The target was a regulator of ribonuclease activity B domain-containing protein from Aequorivita, possibly just one domain of it. Its site was a largely helical surface, bordered by a strand and loops, that mixed charged and hydrophobic side chains.

Target sequence: MSRKKANKRIFEILHAFGDDGQEKRPVTHWFYFEKRKDLKLFESYAWDIGFQTSVKHLRKRKNYDKLLLIIYRVESVNKSFIDFDTMEFFEIAKKYNGIYDGWETPIEMD

Starting binder, a nanobody: EVQLVESGGGLVQAGGSLRLSCVASGITISGNSMAWYRQPPGNERDWVATINRRGTLYADSVKGRFTVSRDNAKNTLYLQMNSLEPEDTATYYCWDYVNGIWGQGTLVTVSS

Backbone model:
């Protein structure tokens, strides 16, 4: 599923629960890296654009290490900004030998 | 040849202004997340400002004094620096997050 199609589905779910995205909420993005130096490059970019970050060390198998980078900020969401953000995050993560795994946000419903 | 070239640095008295330019060649920077960094003598590179499609962000030390902008027709990123202080003395670099390239830098010296 393309990033734009996945984003559209997320916004359809928000709208189905009466959430138009205008209320500020935590928005979280997920990245995986093999090397800490590469993660640090992306983390610096994330800070420069106003995100907070969290790093977790994951062992997928005995011979492999994998690092999880979580970036987040409190913001309103709309489709066009999210489409641009997710496209840029994918491109920059790839340049730093990382994998962008998508984003999530809580639903603001009654 | 792909490069970023900064210019506009020089010697300026405290309280003065300078406008730095970063001209890209071999790539298009329109729409890319771009940044200015600076390296004071004997120190690490420090983040100054970022521009992206959502807007601009600034380090606390330069807010209200520096403005980043760009001219897509000229493929150029700018840093307008006002109310300069001796602490602003540094080599200034532009950075393209998307292409992962630095310029060579331009030296700004602010005298008291």
């Amino acid at each position: 599923m393309s990033r734009k199609k996945a984003n559209k589905r997320i916004f359809e779910i928000l709208h189905a629960f009466g959430d138009d995205g205008q209320e500020k909420r935590p928005v979280t993005h997920w990245f995986y890296f093999e090397k800490r130096k590469d993660l640090k490059l992306f983390e610096s970019y994330a800070w420069d654009i106003g995100f907070q970050t969290s790093v977790k060390h994951l062992r997928k198998r005995k011979n492999y290490d994998k690092l999880l980078l979580i970036i987040y900020r409190v913001e309103s969401v709309n489709k066009s900004f999210i489409d641009f953000d997710t496209m840029e995050f994918f491109e920059i993560a790839k340049k730093y030998n990382g994998i962008y795994d998508g984003w999530e946000t809580p639903i603001e419903m009654d | 040849e792909v490069q970023l070239v900064e210019s506009g640095g020089g010697l300026v008295q405290a309280g003065g202004s300078l406008r730095l330019s970063c001209v890209a060649s071999g790539i298009t920077i329109s729409g890319n997340s771009m940044a200015w960094y600076r390296q004071p003598p004997g120190n690490e590179r420090d983040w100054v400002a970022t521009i992206n499609r959502r807007g601009t962000l600034y380090a606390d030390s330069v807010k209200g004094r520096f403005t980043v902008s760009r001219d897509n027709a000229k493929n150029t990123l700018y840093l307008q620096m006002n109310s300069l202080e001796p602490e602003d003395t540094a080599t200034y670099y532009c950075w393209d997050y998307v292409n992962g390239i630095w310029g060579q830098g331009t030296l700004v010296t602010v005298s008291s």

Residues are numbered sequentially along each chain, not by an antibody scheme. All structures and outcomes here were computed, and none was measured. Each mutant was made from the best design so far, the incumbent, and compared with it.

Tryptophan in place of Leu57 in CDR2, with leucine in place of Val98 in CDR3, was expected to improve binding greatly. Leu57 had touched the target's Ile49, whereas the broad indole also reached Asp48 and Gly50. Binder position 98 shifted from the target's Glu88 to Glu91. Extra buried surface may explain the gain, though the mutations could not be credited separately. This mutant became the incumbent.

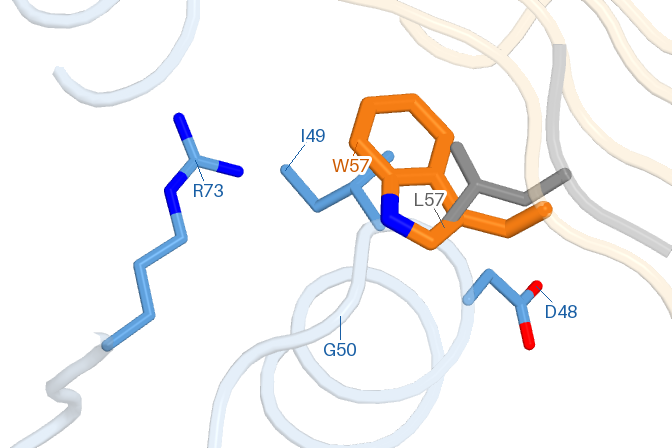
Tryptophan at 57 near the target's Asp48, Ile49 and Gly50, with the old side chain gray, the new orange and target residues blue. Only one of the repeated predictions is pictured each time, with dashes for its possible hydrogen bonds; only those that persist from model to model count as bonds in the text.

Aspartate in place of Arg54 in CDR2, with threonine in place of Leu98, strongly disfavored predicted binding, leaving no reliable pose. Arg54 had formed salt bridges with the target's Glu75 and Asp85 and lain against Phe81 and Phe84, despite the like charge of Arg73 nearby. Aspartate would probably be repelled by those acids, and threonine would offer Glu91 less surface. Neither was kept.

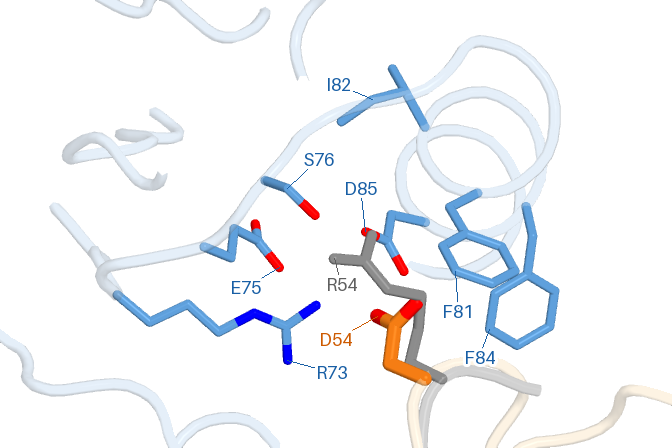
Aspartate at 54, overlaid on the incumbent's pose near the target's Glu75 and Asp85.

Relative to the incumbent, isoleucine in place of Arg54 and asparagine in place of Leu98 greatly weakened the modelled association. No convincing pose emerged. Isoleucine carries no charge to repel the target's acids, which suggested that losing the salt bridges was itself costly, although the polar residue at 98 may have contributed.

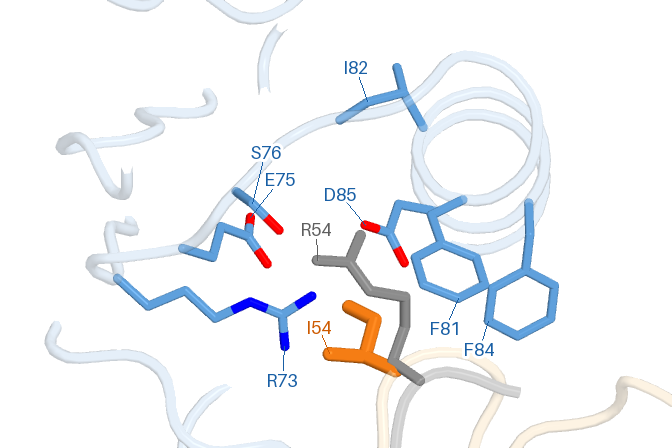
Isoleucine at 54, overlaid near the target's Glu75, Phe81 and Asp85.

Aspartate in place of Arg53 in CDR2, with phenylalanine in place of Tyr97 in CDR3, was expected to weaken binding sharply, and the pose became uncertain. Arg53 had hydrogen-bonded to the target's Ser80 and rested on Phe81 and Phe84, rings poorly suited to a short acid. Tyr97 had packed against the target's Tyr45 and Asp48 and hydrogen-bonded to the latter, presumably through the hydroxyl that phenylalanine lacks.

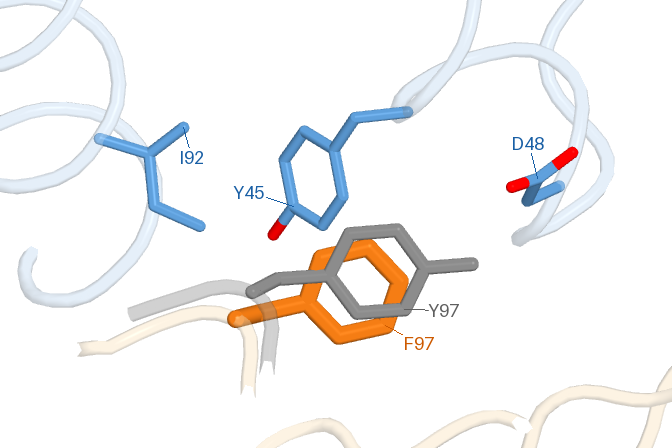
Phenylalanine at 97, overlaid near the target's Tyr45 and Asp48.

Valine in place of Ser33 in CDR1, with phenylalanine in place of Leu98, heavily disfavored computed binding. Ser33 had hydrogen-bonded to the target's Glu88 through both backbone and side chain, and valine has no hydroxyl to offer. With no dependable pose, the effect of a ring beside the target's Glu91 stayed unclear.

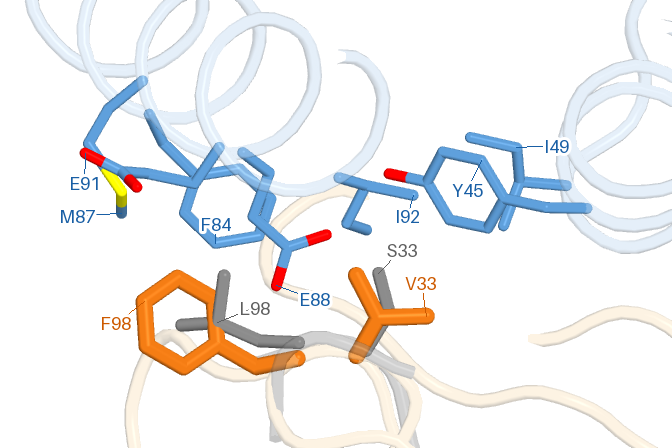
Valine at 33 and phenylalanine at 98, overlaid near the target's Glu88 and Glu91.

Against the same incumbent, leucine in place of Trp57 and asparagine in place of Tyr97 greatly weakened the predicted association, and the binder could not be placed reliably. The starting design had managed with Leu57, so suspicion fell more on asparagine, probably too short to reproduce tyrosine's contacts with the target's Tyr45 and Asp48.

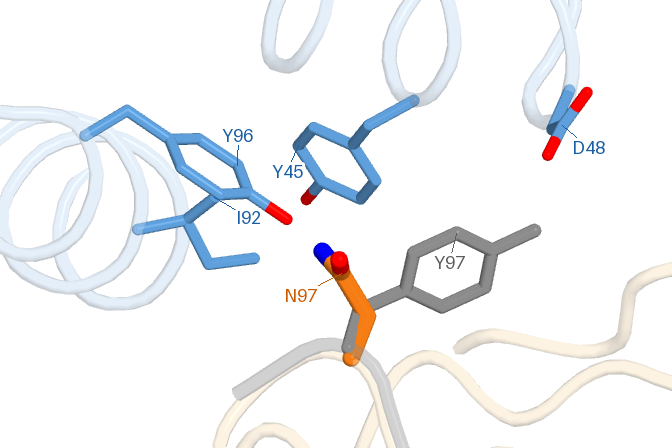
Asparagine at 97, overlaid near the target's Tyr45 and Asp48.

Histidine in place of Arg53, with tyrosine in place of Leu98, was expected to weaken binding. His53 stayed against the target's Phe81 and Phe84, trading the Ser80 hydrogen bond for bonds to Asp85 and the Phe81 backbone. Tyr98 touched the target's Met87 and Glu88 as well as Glu91. These contacts did not explain the decline, and the incumbent stood.

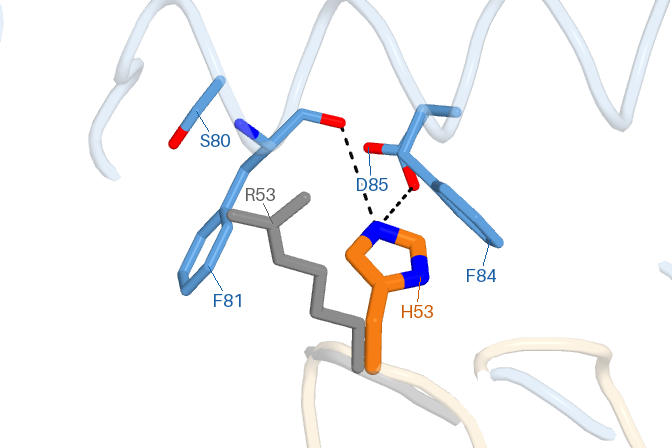
Histidine at 53 near the target's Ser80, Phe81, Phe84 and Asp85.

Glycine in place of Asn32 in CDR1, with leucine in place of Gly100 in CDR3, favored predicted binding. Binder position 32 only grazed the target's Phe84 and Glu88, before and after. Gly100 had made no lasting contact, but leucine settled against the target's Lys95 and Tyr96, whose hydrocarbon stem and ring suit a nonpolar partner. That was the likelier source of the gain, although Trp57 lost touch with the target's Gly50. Both mutations entered the incumbent.

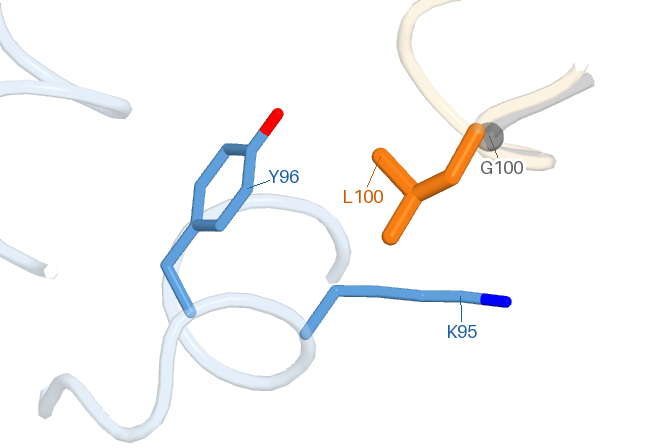
Leucine at 100 near the target's Lys95 and Tyr96.

Relative to this incumbent, alanine in place of Thr50 in CDR2 and methionine in place of Tyr97 greatly weakened the computed association, leaving the pose unresolved. Both original residues had lain against the target's Asp48. Methionine is hydrophobic but supplies neither a ring for the target's Tyr45 nor a hydroxyl for Asp48.

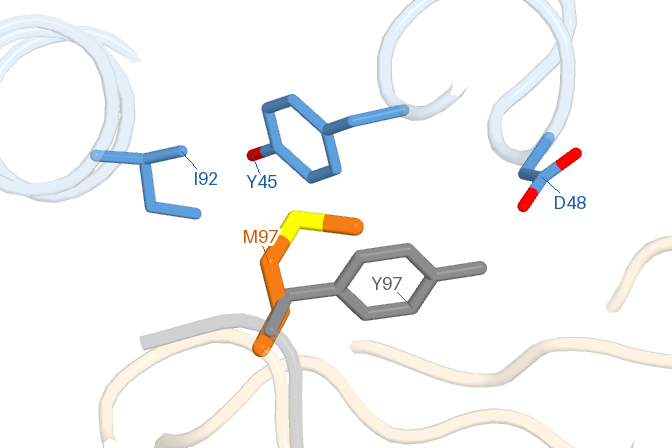
Methionine at 97, overlaid near the target's Tyr45 and Asp48.

Arginine in place of Asn52 in CDR2, with glutamate in place of Leu98, was expected to weaken binding severely, and no credible pose remained. Asn52 had nestled against the target's Phe84, where arginine might be crowded. Leu98 had touched the target's Glu91 and hydrogen-bonded through its backbone to Lys95, so glutamate would put one acid beside another.

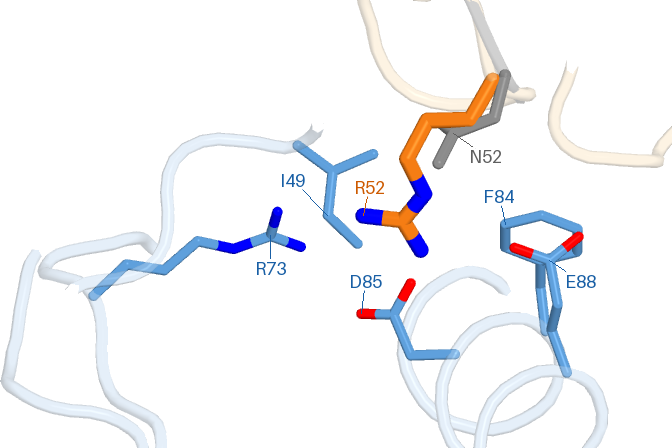
Arginine at 52, overlaid near the target's Arg73, Phe84 and Glu88.

Alanine in place of Thr50, with glutamine in place of Arg54, strongly disfavored modelled binding. Here a pose survived, with Ala50 still touching the target's Asp48. Gln54 lay against the target's Arg73 and Phe81 but made only hydrogen bonds to Glu75 and Asp85, and both it and Asn52 were out of contact with the target's Phe84. The lost positive charge seemed the likeliest cause, consistent with the earlier mutations at 54.

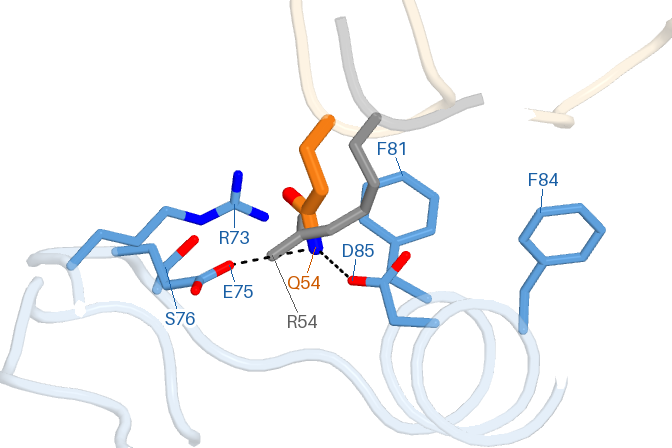
Glutamine at 54 near the target's Arg73, Glu75 and Asp85.

Compared with the incumbent, methionine in place of Gly31 in CDR1 and aspartate in place of Tyr97 greatly weakened the predicted association, with no trustworthy pose. Gly31 had merely brushed the target's Phe84. Aspartate seemed the clearer liability, removing the ring and bringing negative charge toward the target's Asp48.

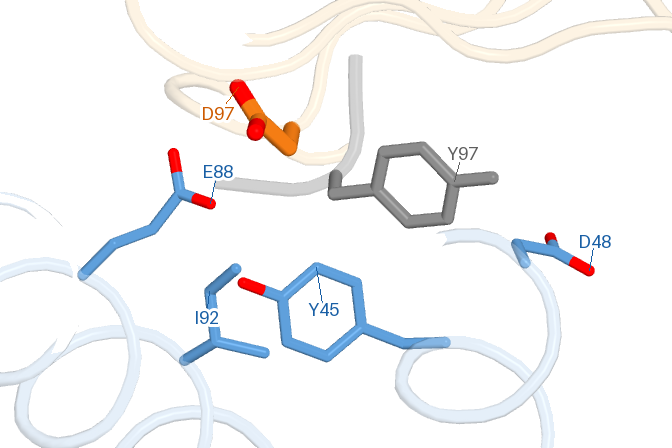
Aspartate at 97, overlaid near the target's Tyr45 and Asp48.

Arginine in place of Gly32, with tyrosine in place of Arg53, was expected to improve binding. Binder position 32 remained peripheral. Tyr53 preserved the hydrogen bond to the target's Ser80 and covered Phe81 and Phe84, whereas arginine had by then packed only on Phe84. A ring with a hydroxyl plausibly suited this patch, though its effect was not isolated. Meanwhile Arg54 exchanged packing on the target's Phe84 for Arg73, and Tyr97 gained a backbone hydrogen bond with the target's Tyr96. This mutant became the incumbent.

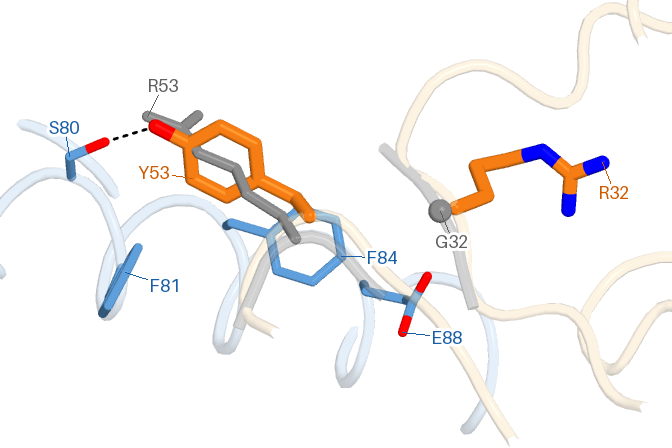
Arginine at 32 and tyrosine at 53 near the target's Ser80, Phe81, Phe84 and Glu88.

Leucine in place of Tyr97, with tryptophan in place of Leu100, heavily disfavored computed binding and left the pose in doubt. Leucine's side chain could not hydrogen-bond to the target's Asp48, and that loss may have masked however the indole fitted against Lys95 and Tyr96.

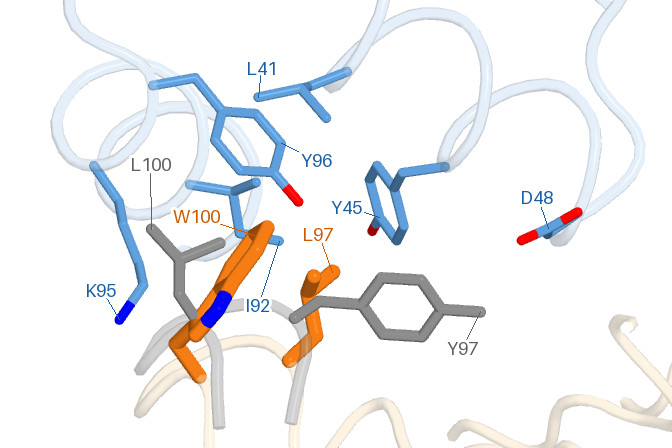
Leucine at 97 and tryptophan at 100 near the target's Tyr45, Asp48, Lys95 and Tyr96.

Relative to the incumbent, isoleucine in place of both Thr50 and Asn52 greatly weakened the modelled association. No reliable placement was found. The original small polar residues had sat against the target's Asp48 and Phe84 respectively, where bulkier nonpolar groups may have fitted poorly.

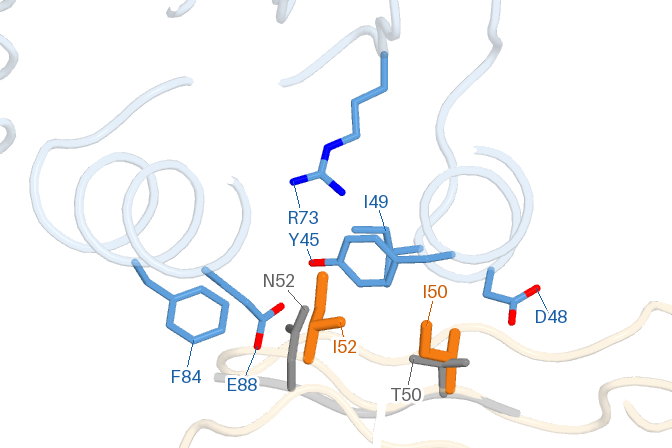
Isoleucines at 50 and 52, overlaid near the target's Asp48 and Phe84.

Leucine in place of Trp57, with valine in place of Tyr97, was expected to weaken binding greatly, again without a dependable pose. Trp57 had come to hydrogen-bond to the backbone of the target's Ile49 while packing against that residue. Leucine lacks the indole's donor, and valine lacks tyrosine's reach and hydroxyl.

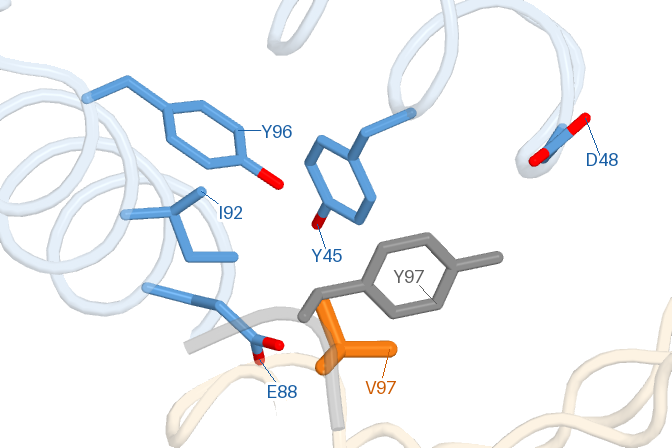
Valine at 97 near the target's Tyr45, Asp48 and Tyr96.

The best design overall therefore carried Arg32, Tyr53, Trp57, Leu98 and Leu100. Its interface was modelled with confidence, and it was predicted to bind far better than the starting nanobody.

Final sequence: EVQLVESGGGLVQAGGSLRLSCVASGITISGRSMAWYRQPPGNERDWVATINYRGTWYADSVKGRFTVSRDNAKNTLYLQMNSLEPEDTATYYCWDYLNLIWGQGTLVTVSS

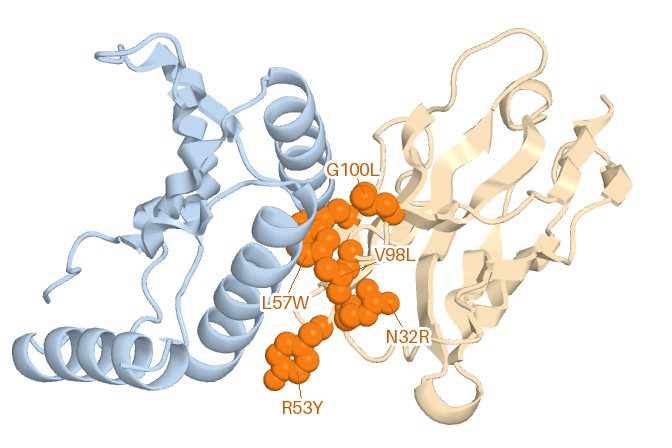
The final complex, with the target pale blue, the binder pale orange and side chains that differ from the start as orange spheres.

Mutations always came in pairs, so preferences at single positions remain inferences. The predictions favored a positive, long side chain at binder position 54 for the target's Glu75 and Asp85, and tyrosine at 97 for its Tyr45 and Asp48. Every mutant replacing either fared far worse. They also favored tyrosine at 53 over the target's Ser80, Phe81 and Phe84, tryptophan at 57 on Ile49, and leucines at 98 and 100 along Glu91, Ile92, Lys95 and Tyr96. The binder's Ser33 supplied hydrogen bonds to the target's Glu88, while framework Tyr37 and Trp47, never varied, met Asp48. Position 32 tolerated very different residues. The predictions argued against acids at binder positions 53, 54, 97 and 98, added bulk at 50 and 52, and removing the hydroxyls that faced the target's carboxylates.